# Substitutions in a minibinder against an IstB-like ATP-binding domain

The binder covers exposed β-strands and neighbouring hydrophobic helix faces on its target, a bacterial IstB-like ATP-binding domain-containing protein. Its own strands pair with the target's, and its helices rest alongside.

Target sequence: MNMSLAEMEKHLKTLRLHGMIATLETRIVQANQGASFTEVFACLIQDELDYRKSRLTQTRLKASGLTEQPTLTEFDWGFNPKLPKMDIYELVSGKFIREGHDALLIGSPGTGKSMIAKTVANAAILAGYKVVYREAHTFFEDLFEATQLKRRKKISKLFSETDLLIIQQFPVAVERPNISVT

Starting binder: MRKNLVAFIYDDDDDDGGGVKFSPSSIESVEDAATFIQLLNAIKKENPDMSMKDVVKKAEEELKELKQ

Computed backbone of the complex, before any changes:
């Protein structure tokens, strides 16, 4: 008995194979046009893998706190020619992450550093890293909330599972720390 | 093993210290990152003429001392 297209989509949804649902009709047309079963089936498997990767990336973007997803191609190097272009490429490549190095980018306001920070965060997420991006004010708010019993587990889990923490700092006055926060 | 690598993006109105610094990670926790930022800000406020390169070096040294 041949299963109808509607029945196939229903069962794929039950199996949670949403990536295959999205492309199923296209792959059926390819098979009817003479594509081998092996080719079409490999395509369907890849379609589901691509969908899952995309969903994971979206989940990581949402958890990161990024509100924008800029890329280097959107960057106006002419606006701030003093920026160390090769070092910024190294940040975006993720080489510092693979080598286990912290990074510090310093410069005057208006030099595009927050765009660089967001670009680095986005590139790291696409490379498969768990990233948290915060402005420093929000970062300290999150740490304060982690001391509260209601939110401790959620906040602590977010930071403990993070591969890369990106903090955008503006100069502010703070007291010297005497004791580590616990 | 290595978790919580940190990229700090720091806007500095004095801006002759611009650039990117890479160093081995001395930050082992989220609390270390918070302490480091607080040290950066305090040292810069106490020493407004100090370059950000020297502010960072001093903050790294003080973070190590606090963790001993």
């Amino acid at each position: 008995m041949n299963m109808s297209l509607a029945e196939m989509e229903k069962h794929l949804k039950t199996l949670r194979l949403h990536g295959m649902i999205a492309t199923l009709e296209t792959r059926i047309v390819q098979a009817n046009q003479g594509a081998s079963f092996t080719e079409v089936f490999a395509c369907l498997i890849q379609d589901e893998l691509d969908y899952r990767k995309s969903r994971l990336t979206q989940t990581r973007l949402k958890a990161s706190g990024l509100t924008e997803q800029p890329t280097l191609t959107e960057f106006d190097w002419g606006f701030n020619p003093k920026l160390p272009k090769m070092d910024i490429y190294e940040l975006v490549s993720g080489k510092f992450i693979r080598e286990g190095h912290d990074a510090l980018l310093i410069g005057s306001p208006g030099t595009g550093k927050s765009m660089i920070a967001k670009t680095v965060a986005n590139a790291a997420i696409l490379a498969g890293y768990k990233v948290v991006y915060r402005e420093a004010h929000t970062f300290f708010e999150d740490l304060f909330e982690a001391t509260q019993l209601k939110r401790r587990k959620k906040i602590s889990k977010l930071f403990s599972e993070t591969d890369l923490l990106i903090i955008q700092q503006f100069p502010v006055a703070v007291e010297r720390p005497n004791i580590s926060v616990t | 093993m290595r978790k919580n690598l940190v990229a700090f993006i720091y806007d500095d109105d004095d801006d002759d210290g611009g650039g990117v610094k890479f160093s081995p990670s001395s930050i082992e926790s989220v609390e270390d990152a918070a302490t480091f930022i607080q040290l950066l800000n305090a040292i810069k406020k106490e020493n407004p003429d100090m370059s950000m390169k020297d502010v960072v070096k001093k903050a790294e040294e003080e973070l190590k001392e606090l963790k001993q």

All structures and outcomes here are computed predictions, untested by experiment. Residues numbered up to 68 below are the binder's, and higher numbers are the target's. Each mutant is built from and compared with the reference, the best design so far.

## D15Y and S23Q

Problem: Loop residue D15 hydrogen-bonds to target S108, and S23, in the second strand, pairs with the D102 backbone. In what direction, if any, would D15Y and S23Q move binding?

Solution: Predicted binding stays put. Y15 lies against I106 and G107 and still bonds to S108, while Q23 keeps its pairing. Bonds made through the backbone probably tolerate different side chains.

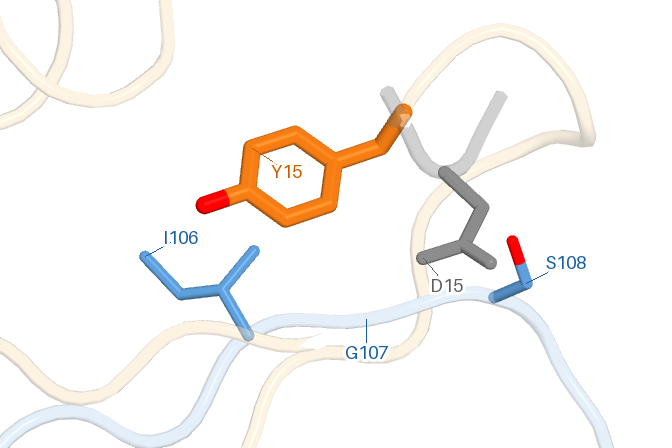
D15Y beside target I106, G107 and S108, with the old side chain gray, the new one orange and target residues blue. The close-ups each come from a single predicted structure, whose polar contacts are dashed; a bond that most other predictions lack is treated as absent in the text.

## I9D and N41F

Problem: I9, in the first strand, fills a pocket formed by target L105, K113, A117 and Q168. Helix residue N41 touches Q169 and V172. Would the binder bind better or worse after I9D and N41F?

Solution: Neither, it is predicted to be similar. D9 trades the pocket and its backbone pairing for a salt bridge to K113, and F41 meets F170 and V174. Gains may offset losses.

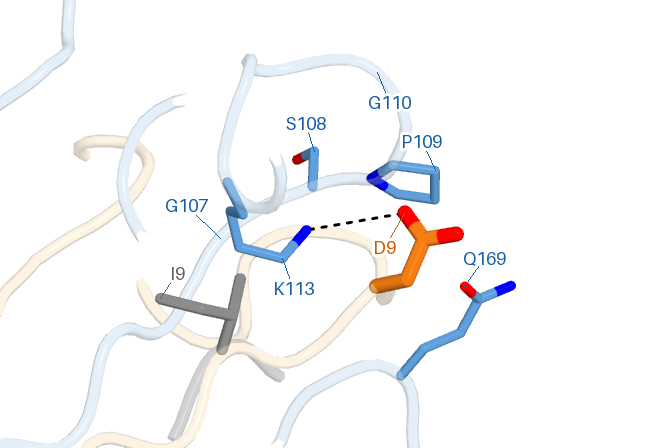
I9D near target K113 and Q169, with the old binder overlaid on the new pose.

## F22L

Problem: F22, in the second strand, rests against target D87, E90, L91, F96 and A103. Would F22L be a step backward?

Solution: No, the prediction is more like standing still. L22 retains only E90 and A103, suggesting that a smaller hydrophobic side chain suffices.

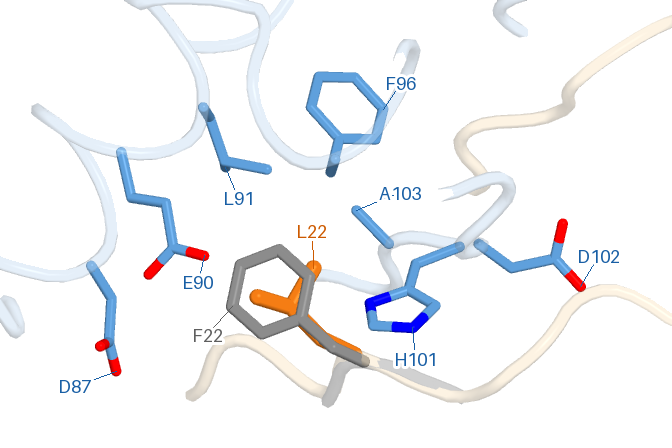
F22L among target D87, E90, L91, F96 and A103.

## S25N and I27R

Problem: In a binder loop, S25 hydrogen-bonds to target G100 and D102, while I27 grazes D102. Explain what S25N and I27R do to binding.

Solution: They leave modelled binding about unchanged. N25 keeps the G100 bond, and R27 forms a salt bridge with D102, perhaps merely replacing the lost serine hydrogen bond.

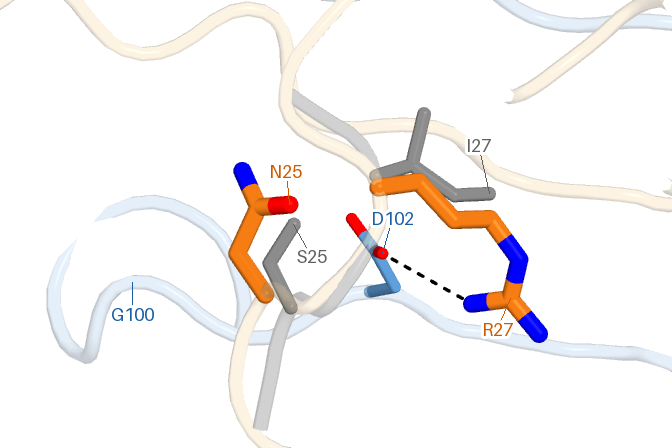
S25N and I27R beside target G100 and D102.

## A7Y and I43W

Problem: Strand residue A7 pairs with target L165 and I167, while helix residue I43 has no lasting target contact. Which way, if any, would A7Y and I43W move binding?

Solution: Neither way, by prediction. Y7 pairs with A103 and L105 instead and touches L104 and I167, while W43 stays off the interface. The strand apparently accommodates the ring by sliding.

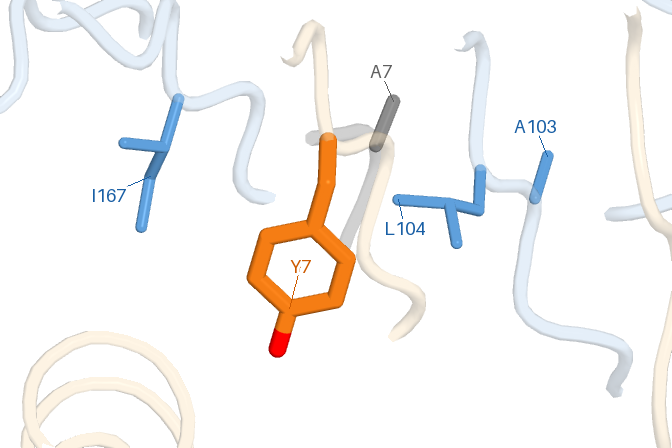
A7Y near target A103, L104 and I167, with the old binder overlaid on the new pose.

## V20I and I27H

Problem: V20, in the second strand, touches target D87, L91 and L105, and I27 brushes D102. Would binding be better or worse after V20I and I27H?

Solution: It is expected to be similar, so the starting binder remains the reference. I20 additionally reaches P84 and I88, and H27 hydrogen-bonds to D102. Valine may already cover this patch adequately.

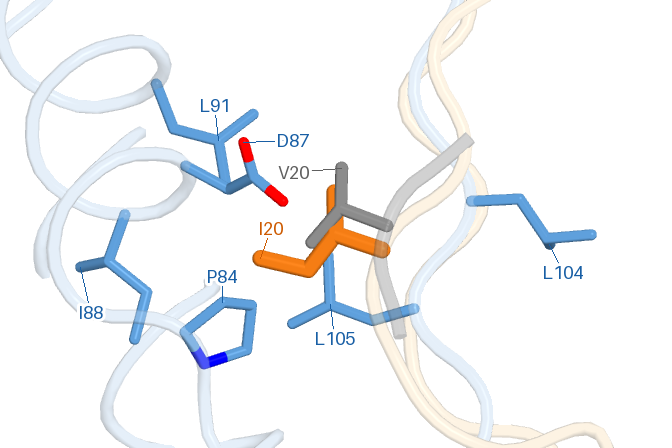
V20I among target P84, D87, I88, L91 and L105.

## N4G and D11I

Problem: Loop residue N4 hydrogen-bonds to the target backbone at F159 and T162. Strand residue D11 forms a salt bridge with K113 and touches P109, F170 and P171. Would N4G and D11I be a step backward?

Solution: No, a predicted step forward, and this mutant becomes the reference. G4 makes little contact, while I11 pairs with L105 and G107 and leans against I106 and Q169. The strand's register, its alignment with the target, slips by one residue, putting Y10 in the pocket I9 occupied. That arrangement may fit better, though neither substitution is tested alone.

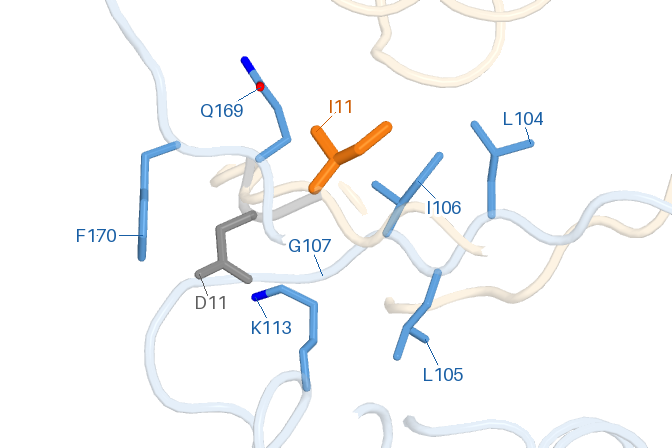
D11I near target L105, I106, G107, K113 and Q169.

## I11V and S25K

Problem: I11 touches target I106 and Q169, and S25 bonds to G100 and D102. Explain what I11V and S25K do to binding.

Solution: They leave predicted binding much the same. V11 loses I106 but keeps its backbone pairing, and K25 forms a salt bridge with D102. Valine, β-branched like isoleucine, plausibly supports the same strand arrangement.

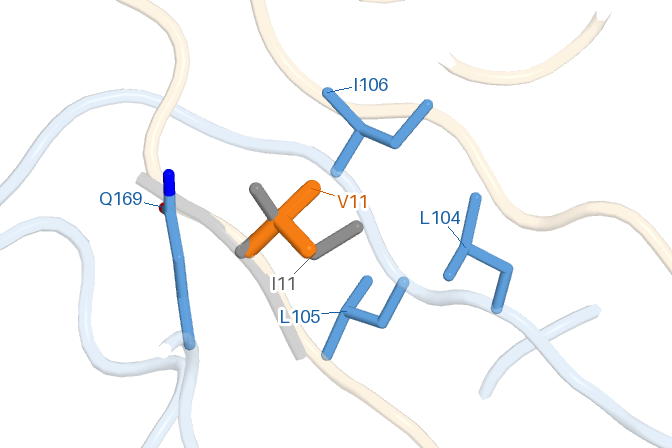
I11V near target L105, I106 and Q169.

## I11F and Q38Y

Problem: I11 pairs with target L105 and G107, and helix residue Q38 touches F140 and P177. In what direction, if any, would I11F and Q38Y move binding?

Solution: Downward, in the prediction. The binder shifts, with F11 meeting K113, Q169, F170 and P171, and Y38 scarcely reaching F140. The strand appears to return to its starting register, which may undo the earlier gain.

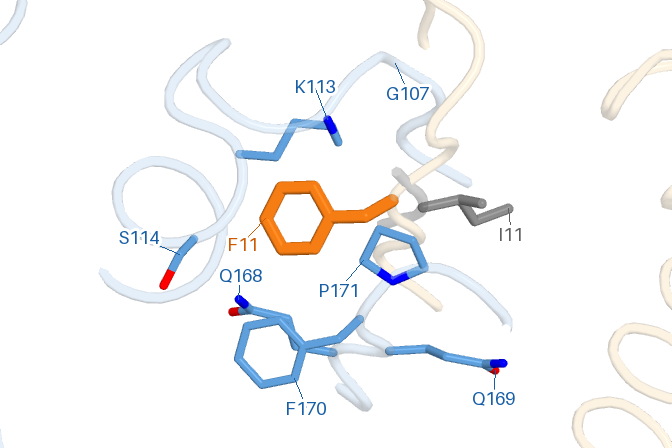
I11F beside target K113, Q169, F170 and P171.

## Y10W and I11G

Problem: Y10 fills the pocket and hydrogen-bonds to target Y133 and Q168, while I11 touches I106 and Q169. Would the binder bind better or worse after Y10W and I11G?

Solution: Worse, as modelled. The binder moves, W10 touches only F170, and G11 keeps just the G107 backbone bond. Tryptophan may be too bulky for the pocket, and glycine may loosen the strand.

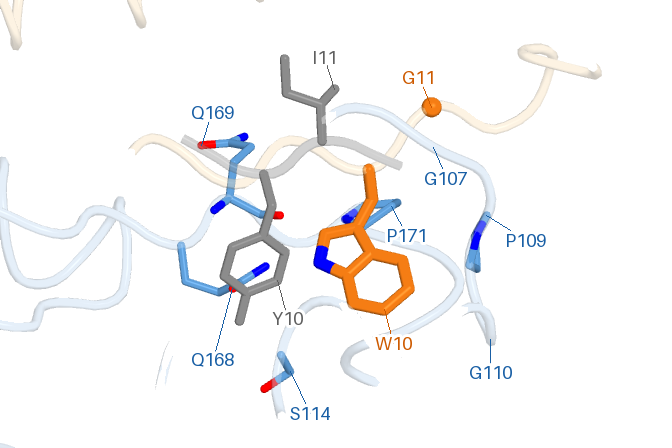
Y10W and I11G near target G107, Q168 and Q169, with the old binder overlaid on the new pose.

## R2F and V6K

Problem: In the N-terminal loop, R2 has no stable target partner. V6 touches target F96, I97, G100 and L164 and pairs with D163 and L165. Would R2F and V6K be a step backward?

Solution: No, predicted binding improves, and both enter the reference. The binder repositions, with F2 against a helical patch including L143, A146, F159 and S160. K6 forms a salt bridge with D163, while A7 takes over F96 and I97. Either the added hydrophobic burial or the charge pairing could be responsible.

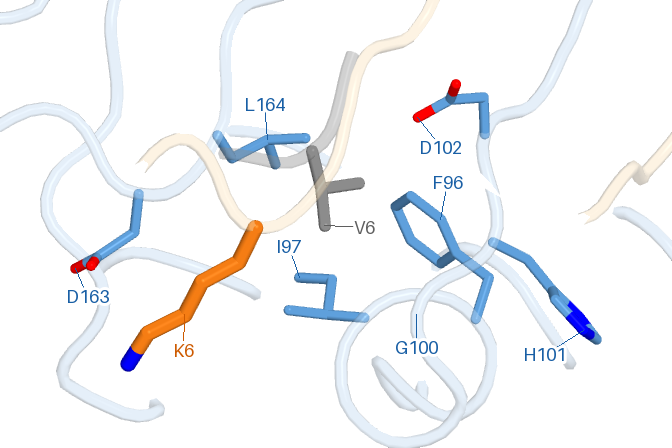
V6K near target F96, I97 and D163.

## G4N

Problem: Loop residue G4 only grazes target T162. Explain what G4N does to binding.

Solution: It enhances predicted binding, and this mutant becomes the reference. The restored asparagine hydrogen-bonds to the backbone of F159, S160 and T162. Its amide probably anchors the loop at the end of the target helix, outweighing some lost F2 contacts.

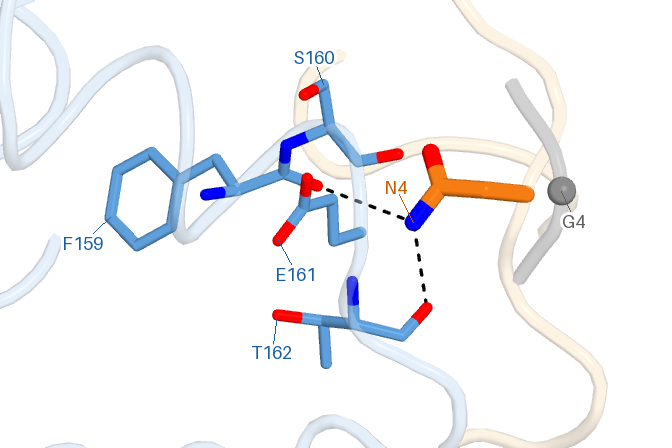
G4N beside target F159, S160 and T162.

## I11M and A42L

Problem: I11 now occupies the pocket of target L105, K113, A117 and Q168, while helix residue A42 lies off the interface. Which way, if any, would I11M and A42L move binding?

Solution: Computed binding moves downward. M11 sits outside the pocket against I106 and Q169, N4 loses bonds, and L42 finds no target partner. Flexible, unbranched methionine may hold the register less well.

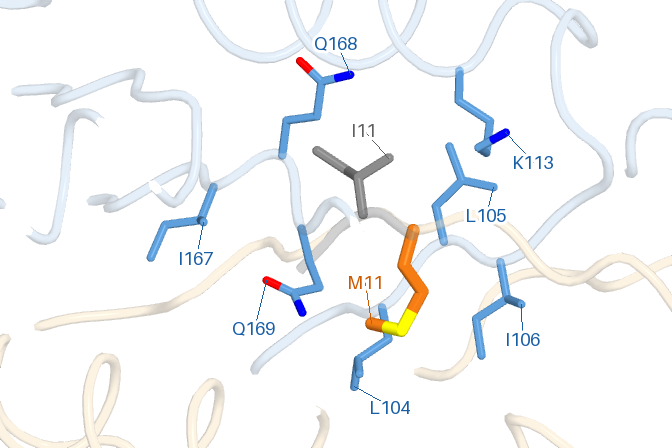
I11M near target L105, I106, K113 and Q169.

## I11G

Problem: Besides filling the pocket, I11 pairs with target I167 and Q169. Would binding be better or worse after I11G alone?

Solution: It is predicted to be far worse. G11 pairs with L105 and G107 instead, and N4 lets go of F159 and S160. Glycine offers the pocket nothing and favors strands poorly, which likely explains the slippage.

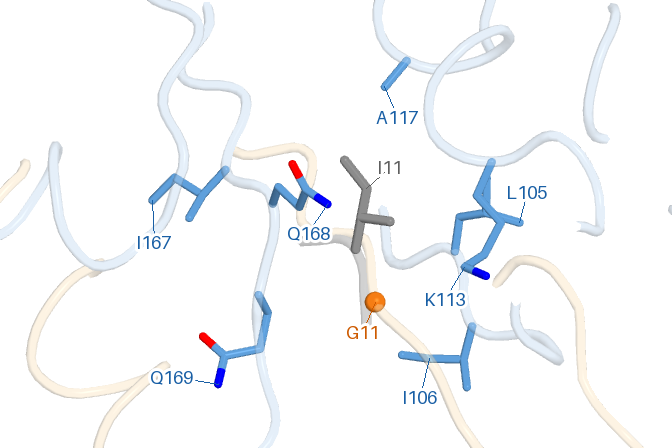
I11G near target L105, K113, A117 and Q168.

## I9M and Y10V

Problem: I9 now touches target F96, L164 and I166, and Y10 lies against L104 and Q169. Would I9M and Y10V be a step backward?

Solution: Yes, predicted binding worsens. The strand shifts, M9 moves to L104, V10 takes I11's place, and N4 again loses bonds. A β-branched residue at position 10 may compete for the pocket, though M9 could also contribute.

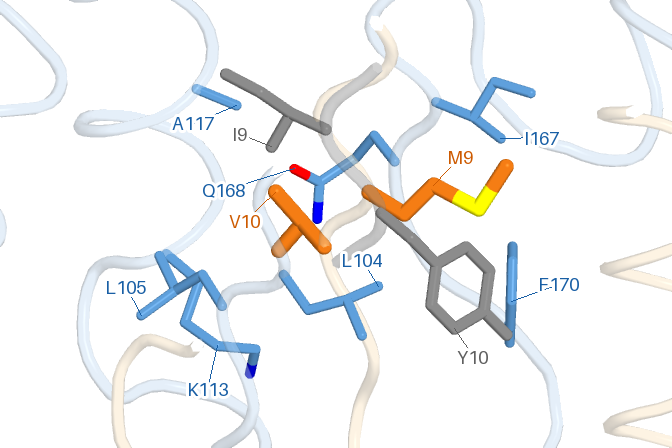
I9M and Y10V near target L104, L105, K113 and Q168.

## What this target wants from a binder

The best design is the G4N mutant, which differs from the start by R2F, V6K and D11I. It is predicted to bind far better than the start, with a confidently modelled interface.

Final binder: MFKNLKAFIYIDDDDDGGGVKFSPSSIESVEDAATFIQLLNAIKKENPDMSMKDVVKKAEEELKELKQ

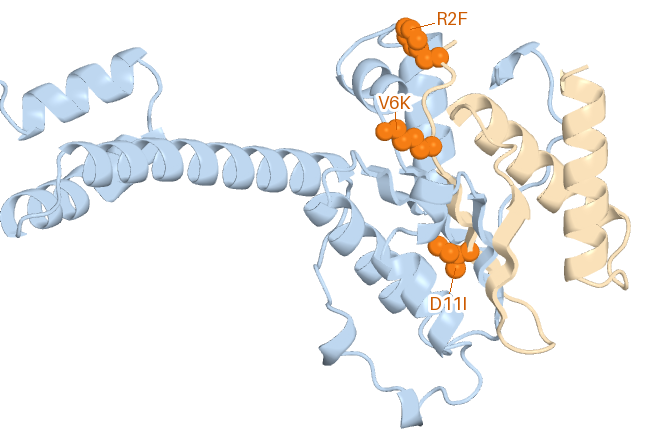
The final complex, with the target pale blue, the binder pale orange and side chains that differ from the start as orange spheres.

The predictions favor a first strand paired with target A103 to G107 on one side and D163 to Q169 on the other. In the preferred register, hydrophobic, β-branched I11 fills the pocket beside L105 and A117, I9 faces F96, and aromatic Y10 covers L104. Ahead of this strand, they favor an amide at position 4 to bond with the target backbone, along with aromatic F2 and positively charged K6, which are tested only together.

Hydrophobic V20 and F22 cover the surface around target L91, while V30, A34 and I37 cover F139. Positions 15, 20, 22, 23, 25 and 27 tolerate the substitutions tried, without predicted gain.

The predictions most clearly disfavor glycine at position 11. They also count against the paired substitutions that place phenylalanine or methionine there or replace Y10, all of which disturb the strand's placement.